# Fitting a nanobody to an HPr domain

The site on this target posed a mixed chemical problem. One part was a greasy helical surface of methionine, leucine and isoleucine, which calls for close nonpolar packing. Beside it lay strands and loops with exposed backbone groups and charged side chains, which need polar partners once water is displaced. A single binder had to suit both.

The target was an HPr domain-containing protein from an unclassified Candidatus Omnitrophota organism, and the sequence may represent just one domain of it. The binder was a 123-residue nanobody. All structures and changes in binding described here came from computation rather than experiment.

Target sequence: MPIIKKKMIVKNKQGLHARPAAVFVQIANKFDARITVSCGKEQVNGKSIMGILMLGAEKESSIVIETDGEDAQLAMAELEKIVTKEEGL

Starting nanobody: QVQLVESGGGLVQAGGSLRLSCAASGATFSNWGMTWFRQAPGKEREFVAAVNADGSKTTYLPSVKGRFTISRDNAKNTVYLQMSSLKPEDTAVYYCGGEDSRDLYLRHPEFYWGQGTQVTVSS

Predicted structure:
Amino acid sequence: MPIIKKKMIVKNKQGLHARPAAVFVQIANKFDARITVSCGKEQVNGKSIMGILMLGAEKESSIVIETDGEDAQLAMAELEKIVTKEEGL
Amino acid sequence: QVQLVESGGGLVQAGGSLRLSCAASGATFSNWGMTWFRQAPGKEREFVAAVNADGSKTTYLPSVKGRFTISRDNAKNTVYLQMSSLKPEDTAVYYCGGEDSRDLYLRHPEFYWGQGTQVTVSS
């Protein structure tokens, strides 16, 4: 299975903080794939609420999501929706 | 077995203060990130505050920033939430949570929750 790696811009108006961070992690944990999220020099486990909260990616910042596993494509698609949705959750 | 036990909740008037504690047992959590979440009746559990393992980094729900302070005492395996300038909107069950999330590649990182402590803020 190829590792899927995708760069995207955070469009959620709240960024990956508080509620959007919690939703991201909740969705990520539905998948078996390994998931990592990078912002600048920081890299965290995408299924870790502590990781995502400490990453603190602001609106308009660039992140890289990496997914690896049999459901990696579906995981990427769902996580990208959360990151690039302009409205708050 | 890992257990997280919250204490310090209660009834307090608006404008008042409370200090919540969360004691960990069954593991030494100096390597863990620790969190507080809260849940009001009929609402989803909401992030409140988090602190990393050595206490050097914290983050807060914007509506509590400046009023709540998370801290930790790793010698006592305890994390605290100092709550001040309390509002009726802060009424909720407060949950301590924690994880050792240093492994970037875990497919199923384990997150532990306490049972919660009730905070009620009257007007």

Residues are numbered sequentially along each chain, not by an antibody convention. In the starting model, the nanobody's CDR1, CDR2 and framework covered target Met50, Leu53 and Met54, while CDR3 made backbone hydrogen bonds to target Asn45 and Lys47. Every mutation was in the nanobody, and each mutant was built from and compared with the incumbent, the best design up to that point.

## 1. Leu104Glu

Leu104 in CDR3 packed against target Gln43 and Val44, and its backbone hydrogen-bonded to target Asn45. Replacing it with glutamate left predicted affinity about the same, so the starting design remained the incumbent.

The backbone bond survived, but the side-chain packing disappeared, as did the contact of binder Tyr105 with target Thr36. In this pose, the leucine's packing apparently contributed little.

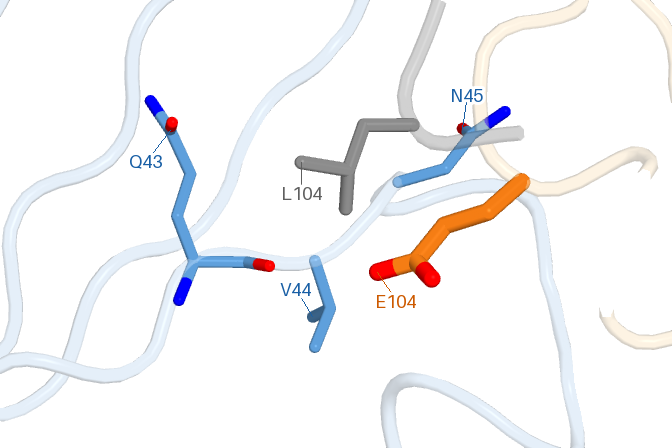
Leu104Glu beside target Gln43, Val44 and Asn45, with the old side chain in gray, the new one in orange and target residues in blue. The close-ups each come from a single predicted structure, whose polar contacts are dashed; the text counts only contacts that most of the models share.

## 2. Leu104Ala

Alanine cut the same leucine, which lay on target Gln43 and Val44, down to a methyl group. Predicted binding hardly changed, and the mutation was not kept.

Ala104 retained only the backbone bond to target Asn45. Binder Asp103 lost its own bond to that residue and Tyr105 left target Thr36, while binder His108 and Pro109 gained packing on target Lys47 and Ser48, respectively. These gains and losses may have balanced.

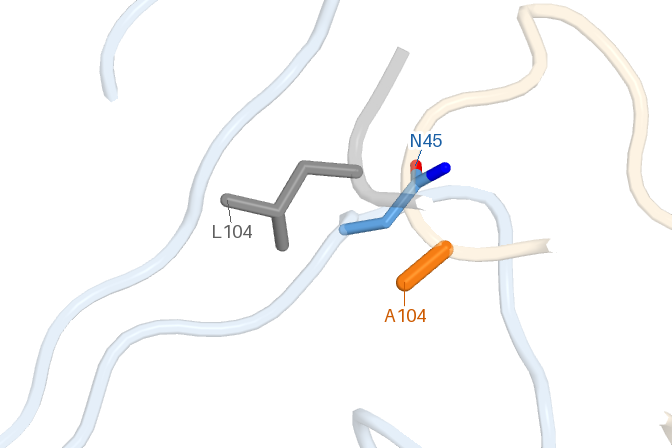
Leu104Ala next to target Asn45.

## 3. Gly33Lys

Gly33 in CDR1 only grazed target Met50. Putting a long, positively charged lysine there was predicted to impair binding, and the glycine stayed.

Lys33 merely brushed target Met54. It may have brought a charge near a nonpolar surface without enough packing to pay for it.

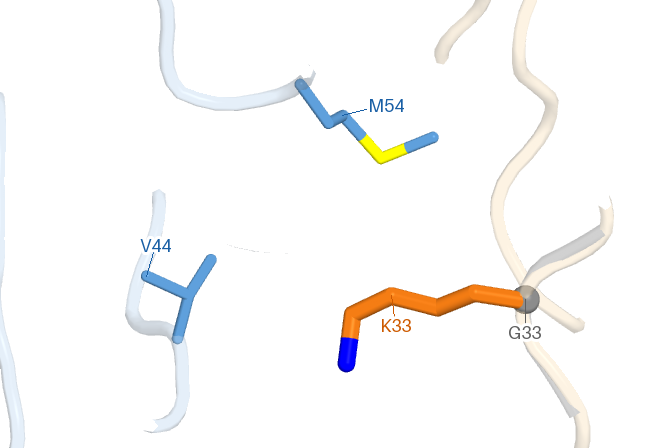
Gly33Lys with target Val44 and Met54.

## 4. Leu106Val and Arg107Leu

In CDR3, Leu106 made a backbone hydrogen bond to target Asn45. Arg107 formed a salt bridge with target Asp32, bonded to the backbones of target Asp32 and Asp68, packed on target Arg34, and used its own backbone to bond to target Lys47. With valine and leucine in their places, predicted affinity was essentially unchanged, and the incumbent stood.

Both backbone bonds and the packing on Arg34 persisted. The arginine's polar side-chain contacts vanished, along with the bond from binder His108 to target Asp32. Exposed polar contacts can be worth little because water competes for them, although one mutation could also have masked the other.

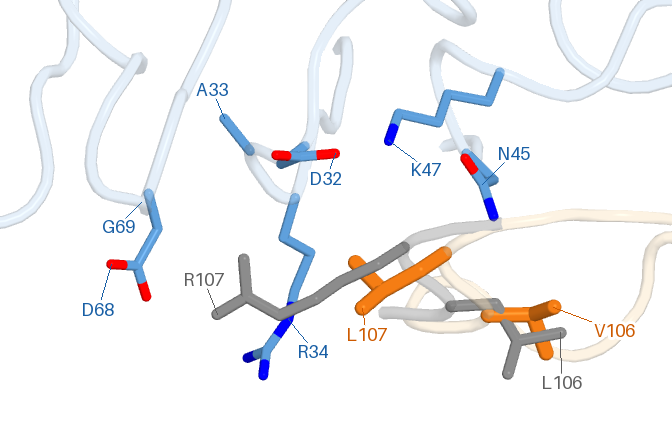
Leu106Val and Arg107Leu among target residues including Asp32, Arg34, Asn45, Lys47 and Asp68.

## 5. Tyr105Thr and Phe111Tyr

This mutant altered two CDR3 aromatics: Tyr105, which rested on target Arg34 and Thr36, and Phe111, which rested on target Ile49. Predicted affinity decreased, and the pair was discarded.

Thr105 scarcely reached Arg34, and Tyr111 scarcely reached Ile49. Binder Leu104 also traded its backbone bond to target Asn45 for simple packing. Looser contact at both positions was a plausible cause, but this mutant could not apportion the blame.

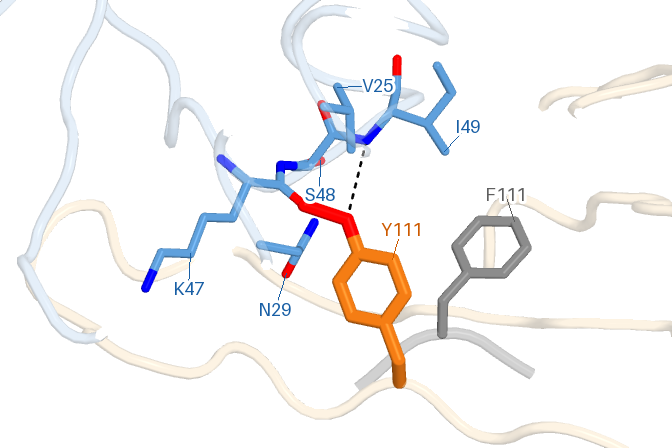
Phe111Tyr near target Lys47, Ser48 and Ile49.

## 6. Leu104Ser

A small, polar serine replaced the leucine that packed on target Gln43 and Val44. The mutation was predicted to be roughly neutral and was not carried forward.

Ser104 kept the backbone bond to target Asn45. Binder His108 gained packing on target Lys47, while binder Glu99, Asp103 and Tyr105 lost contacts with target Met50, Asn45 and Thr36, respectively. On the starting design, position 104 seemed largely indifferent to its side chain.

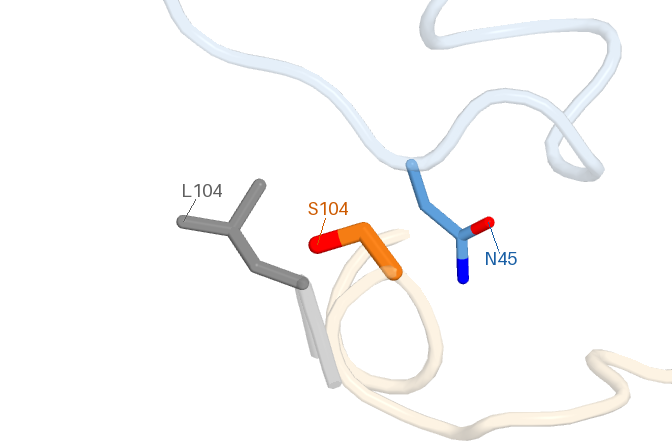
Leu104Ser next to target Asn45.

## 7. Gly33Ser

Serine added a short side chain to Gly33, at the fringe of target Met50. This was predicted to diminish binding, so the incumbent stayed.

Ser33 did pack on Met50, but binder Tyr105 lost target Thr36. The contacts gave no clear explanation, and they showed that a new contact need not bring a net gain.

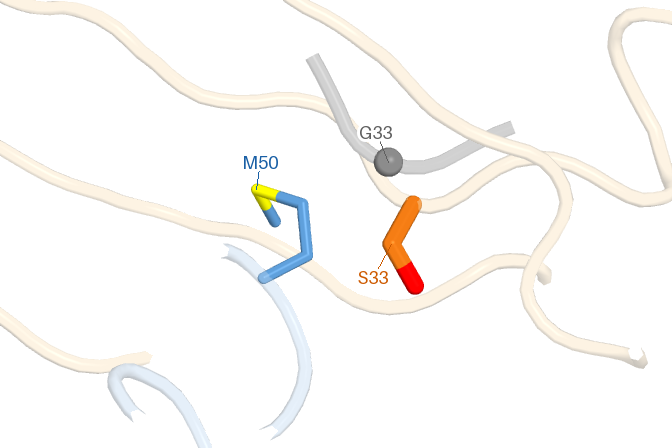
Gly33Ser beside target Met50.

## 8. Gly33Arg

Arginine was next to replace the glycine that skimmed target Met50. Predicted affinity increased, and this mutant became the incumbent.

Arg33 packed across target Met50, Gly51 and Met54, and the pose shifted. Binder Phe37 reached target Leu53, binder Ala50 moved from target Met50 to Met54, and binder Asn52 gained a hydrogen bond to target Glu42. Binder Glu99 gave up some contact with target Ser48 and Met50. Since lysine had failed, positive charge alone was an unlikely reason. Broader coverage of the helix in the new pose was more plausible.

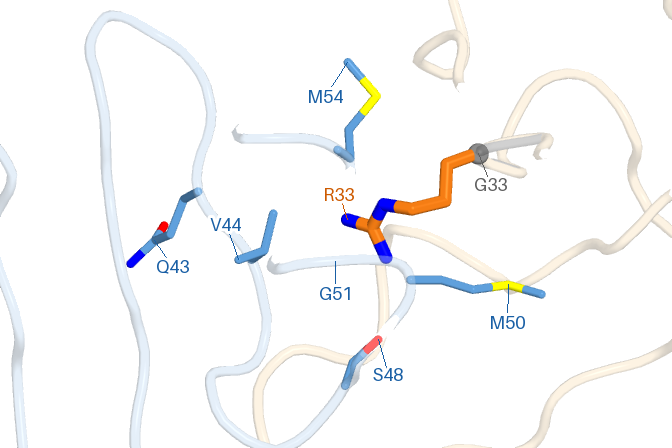
Gly33Arg with target residues including Met50, Gly51 and Met54.

## 9. Tyr105Thr

Tyr105, still lying on target Arg34 and Thr36, was changed to threonine, this time alone. The model predicted impaired binding, and the tyrosine was retained.

Thr105 packed on Arg34 but no longer on Thr36. A short side chain probably could not stand in for a flat ring on this strand. The mutation could therefore have accounted for the decline in mutant 5.

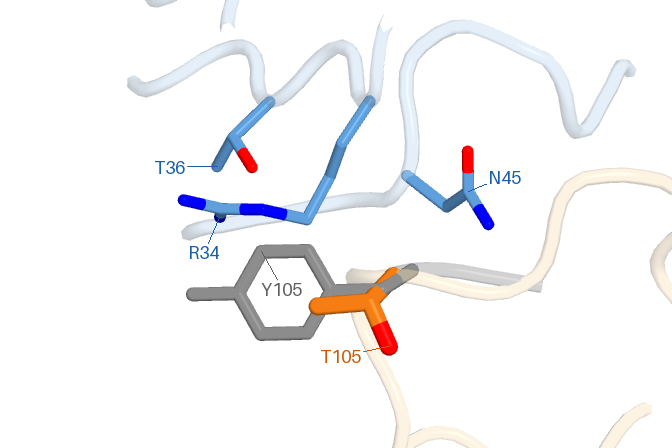
Tyr105Thr with target Arg34, Thr36 and Asn45.

## 10. Thr58Met

Thr58 in CDR2 made only glancing contact with target Met54. Methionine made no appreciable difference to predicted affinity and was not adopted.

Met58 was just as marginal to the interface. Extra hydrophobic length apparently offered nothing where it found no surface to cover.

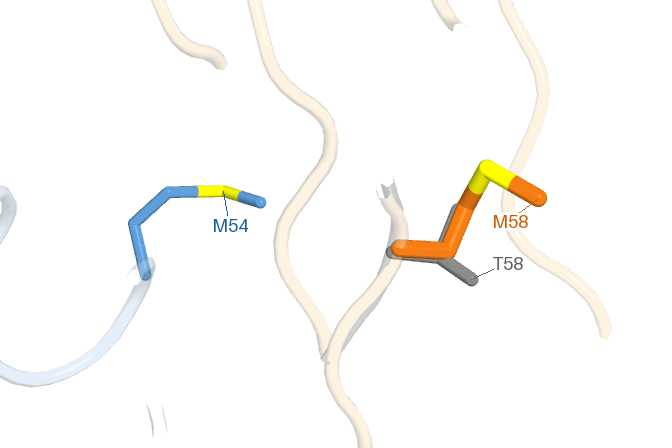
Thr58Met near target Met54.

## 11. Gly98Leu

Gly98 in CDR3 was barely in contact with target Met50. With leucine there, predicted affinity decreased sharply, and the incumbent held.

Leu98 gained no real packing, and binder Lys57 lost its contact with target Leu55. So small a change in contacts did not explain so large a drop. The loop may have needed glycine's compactness or backbone freedom.

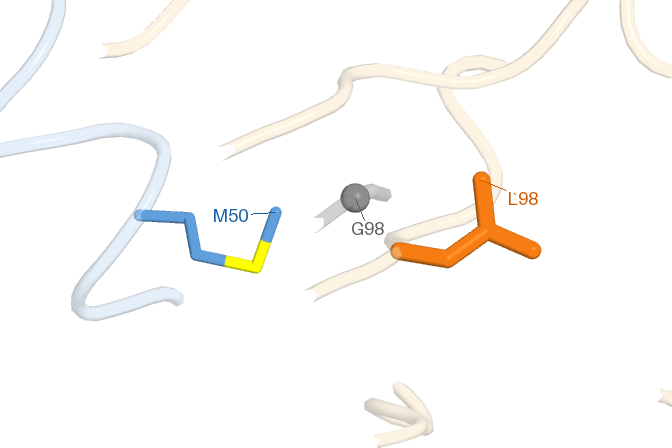
Gly98Leu near target Met50.

## 12. Tyr112Pro

Proline replaced Tyr112, a CDR3 residue that only brushed target Met50. Predicted binding stayed about level, so the incumbent was unchanged.

Pro112 had no steady contact with the target. Binder Arg33 left target Met50 for packing on Val44 and a salt bridge with Glu42. Binder Glu99 gained a bond to the backbone of target Gly51, while binder Leu104 lost its bond to target Asn45. The rearrangement seemed to be an even trade.

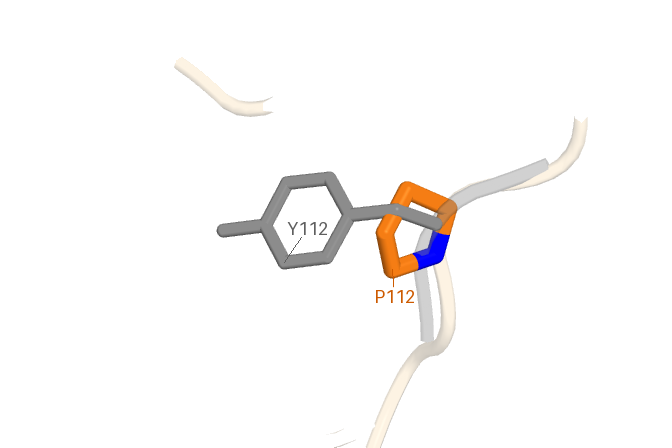
Tyr112Pro, with no target residue close enough to be drawn.

## 13. Tyr105Trp

Tryptophan enlarged the ring that lay on target Arg34 and Thr36. It was predicted to diminish binding and was dropped.

Trp105 packed on the same residues, so the contacts did not reveal the cause. Tyrosine's particular shape or its hydroxyl may have mattered more than aromatic area.

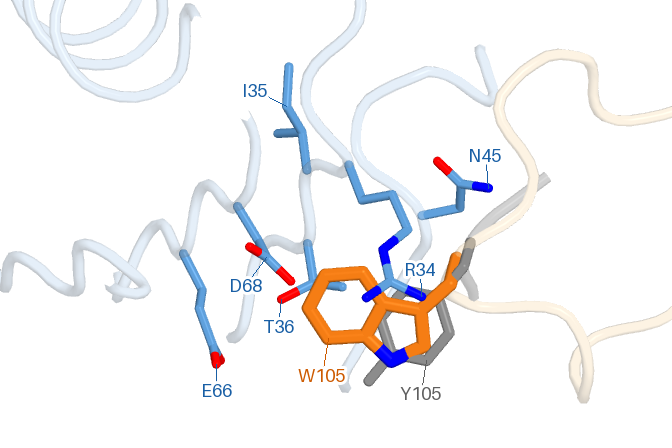
Tyr105Trp with target residues including Arg34, Thr36 and Asn45.

## 14. Leu106Val

Leu106, whose contact was a backbone bond to target Asn45, became valine with Arg107 left intact. The mutation was predicted to improve binding and joined Arg33 in the new incumbent.

Val106 kept that bond, and binder Arg107 gained one to the backbone of target Asn29. Valine's branching favors an extended backbone, which may have steadied this stretch of CDR3. In mutant 4, any such benefit could have been hidden by Arg107Leu or by the earlier pose.

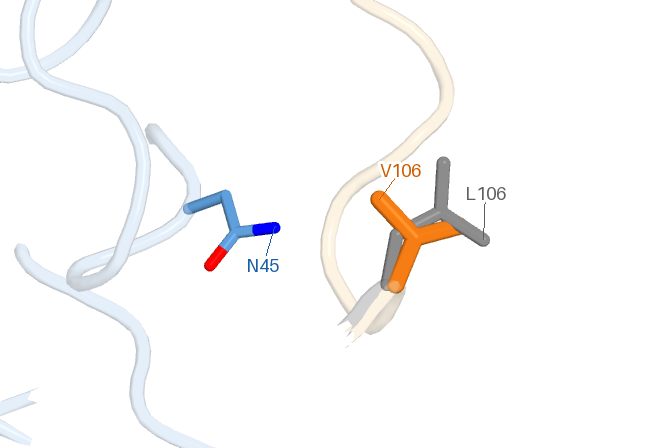
Leu106Val next to target Asn45.

## 15. Leu104Glu

Leu104Glu was tried again, now alongside Arg33 and Val106, with the leucine still packed on target Gln43 and Val44 and bonded to Asn45. Predicted affinity decreased steeply, and the leucine stayed.

Glu104 kept all those contacts. However, binder Arg107 lost its bond to target Asn29 and moved from near target Lys47 toward Asp32 and the like-charged Arg34. Binder Phe111 also lost target Ile49. Glutamate had shed its packing in mutant 1, whereas here it stayed against Val44, perhaps at the cost of partly burying a charge. A mutation tolerated in one design was costly in another.

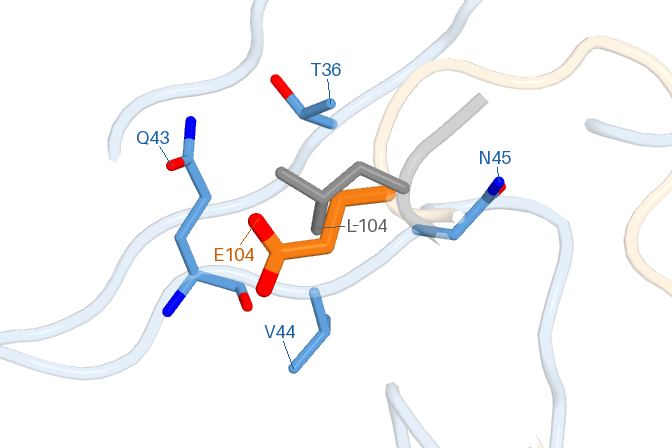
Leu104Glu with target Thr36, Gln43, Val44 and Asn45.

## 16. Tyr105Gly

Glycine removed the tyrosine side chain from target Arg34 and Thr36 altogether. The change was predicted to impair binding and was rejected.

Gly105 only skimmed target Arg34 and Asn45. Binder Leu104 lost its bond to target Asn45, and binder Arg107 lost its bond to target Asn29. Besides forfeiting the ring's packing, glycine probably loosened the loop.

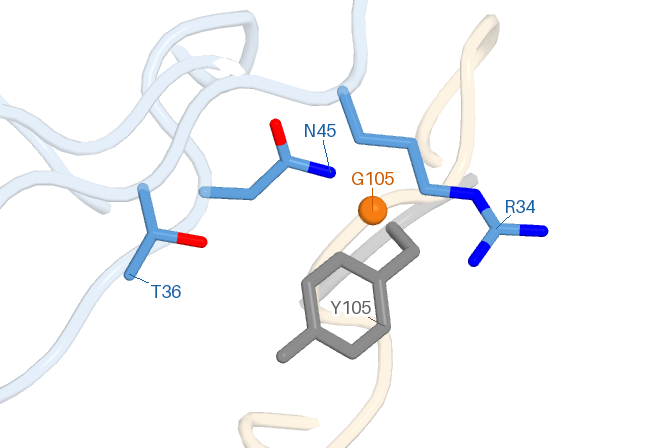
Tyr105Gly with target Arg34, Thr36 and Asn45.

## 17. Arg33Thr and Phe111Tyr

In the incumbent, Arg33 covered target Met50, Gly51 and Met54, while Phe111 packed on target Ser48, Ile49 and Met50. Changing them to threonine and tyrosine was predicted to boost binding, and both were carried forward.

Thr33 still packed on both methionines, and binder Thr35 gained contact with target Met50. Tyr111 packed on Ile49 and Met50 and hydrogen-bonded to the Ile49 backbone. Binder Lys57, Glu99 and Asp103 lost contacts with target Leu55, Met50 and Asn45, respectively. Threonine may have covered the helix without the burden of a charge, while tyrosine may have satisfied an exposed backbone group. Neither mutation could be credited alone.

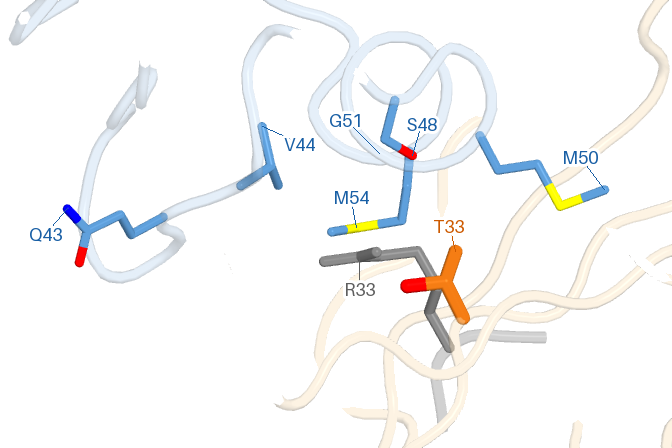
Arg33Thr with target residues including Met50, Gly51 and Met54.

## 18. Leu104Glu and Tyr105Trp

These mutations together replaced the leucine on target Gln43 and Val44 and the tyrosine on target Arg34 and Thr36. Predicted affinity decreased, leaving the incumbent in place.

Glu104 swung over to Arg34 and Thr36, forming a salt bridge with Arg34 and a hydrogen bond to Gln43, but losing its backbone bond to target Asn45. Trp105 held only Arg34. Binder Glu99 gained contacts with target Ser48, Ile49 and Met50, while binder Tyr111 lost its bond to Ile49. The new polar contacts apparently did not repay the disruption.

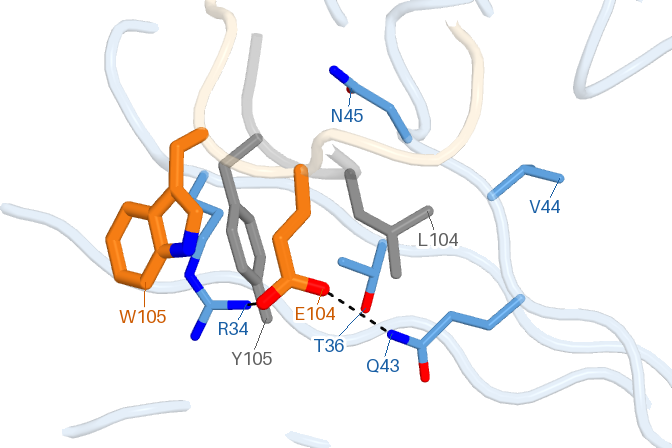
Leu104Glu and Tyr105Trp with target Arg34, Thr36, Gln43, Val44 and Asn45.

## 19. Thr33Gly

Thr33, packed on target Met50 and Met54, was returned to the original glycine. A large decrease in affinity was predicted, and the threonine was kept.

Gly33 hardly reached Met50, and the pose shifted. Binder Ala50 slid from target Met54 back to Met50, binder Phe37 left target Leu53, and binder Asn52 lost target Glu42. Restored packing of binder Phe47 on target Ala18 and binder Glu99 on target Ser48 did not compensate. This near reversal of mutant 8 suggested that a suitable side chain at position 33 held the favored pose.

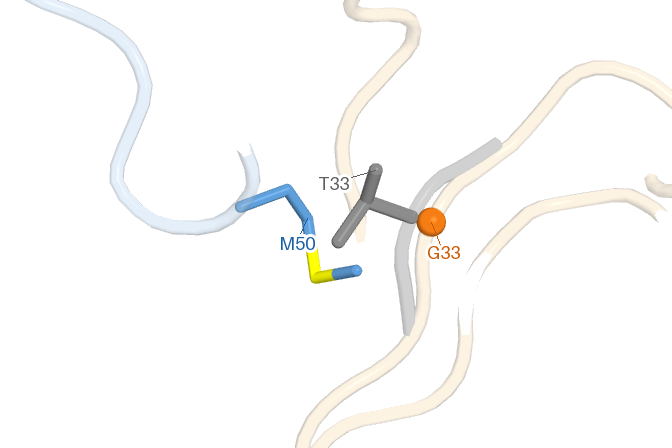
Thr33Gly beside target Met50.

## The resulting design

The best design overall was mutant 17, which differed from the start by Gly33Thr, Leu106Val and Phe111Tyr. Its predicted affinity was far higher than that of the starting nanobody, and its interface was modelled with confidence.

Final nanobody: QVQLVESGGGLVQAGGSLRLSCAASGATFSNWTMTWFRQAPGKEREFVAAVNADGSKTTYLPSVKGRFTISRDNAKNTVYLQMSSLKPEDTAVYYCGGEDSRDLYVRHPEYYWGQGTQVTVSS

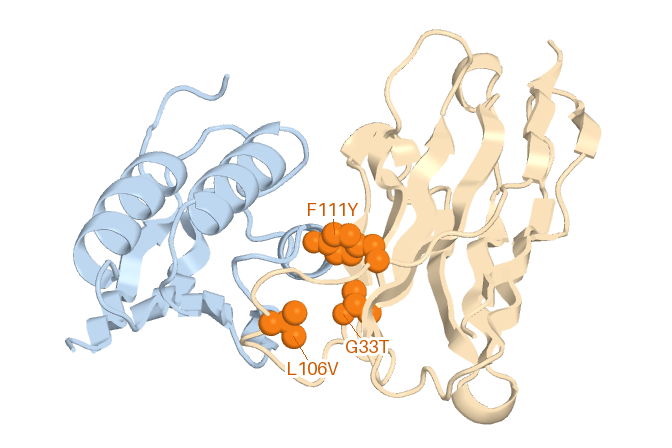
The whole final complex, with the target in pale blue, the nanobody in pale orange and the side chains that differ from the start as orange spheres.

## What this target wanted

On the helix, the predictions favored broad, close coverage. Binder Thr33, Thr35, Tyr111 and Trp113 packed on target Met50, binder Phe37 and Phe47 on target Leu53, and CDR2 on target Met54. Position 33 did best with a side chain that packed on both methionines, as threonine and arginine did and glycine, serine and lysine did not. The best design also had tyrosine at 111, offering a ring and a hydrogen bond to target Ile49, though its separate contribution was not established.

Along the strands, the predictions favored backbone bonds from binder positions 104 and 106 to target Asn45, with leucine at 104, tyrosine at 105 and valine at 106. Polar links from binder Asn52, Glu99 and Arg107 to target Glu42, Ser48 and Asp32 completed the site, although the Arg107 salt bridge was not shown to be essential.

The predictions argued against leucine's bulk at 98, against a smaller side chain or a larger ring at 105, and against glutamate at 104 in the improved designs. Changes at the peripheral positions 58 and 112 brought no predicted gain.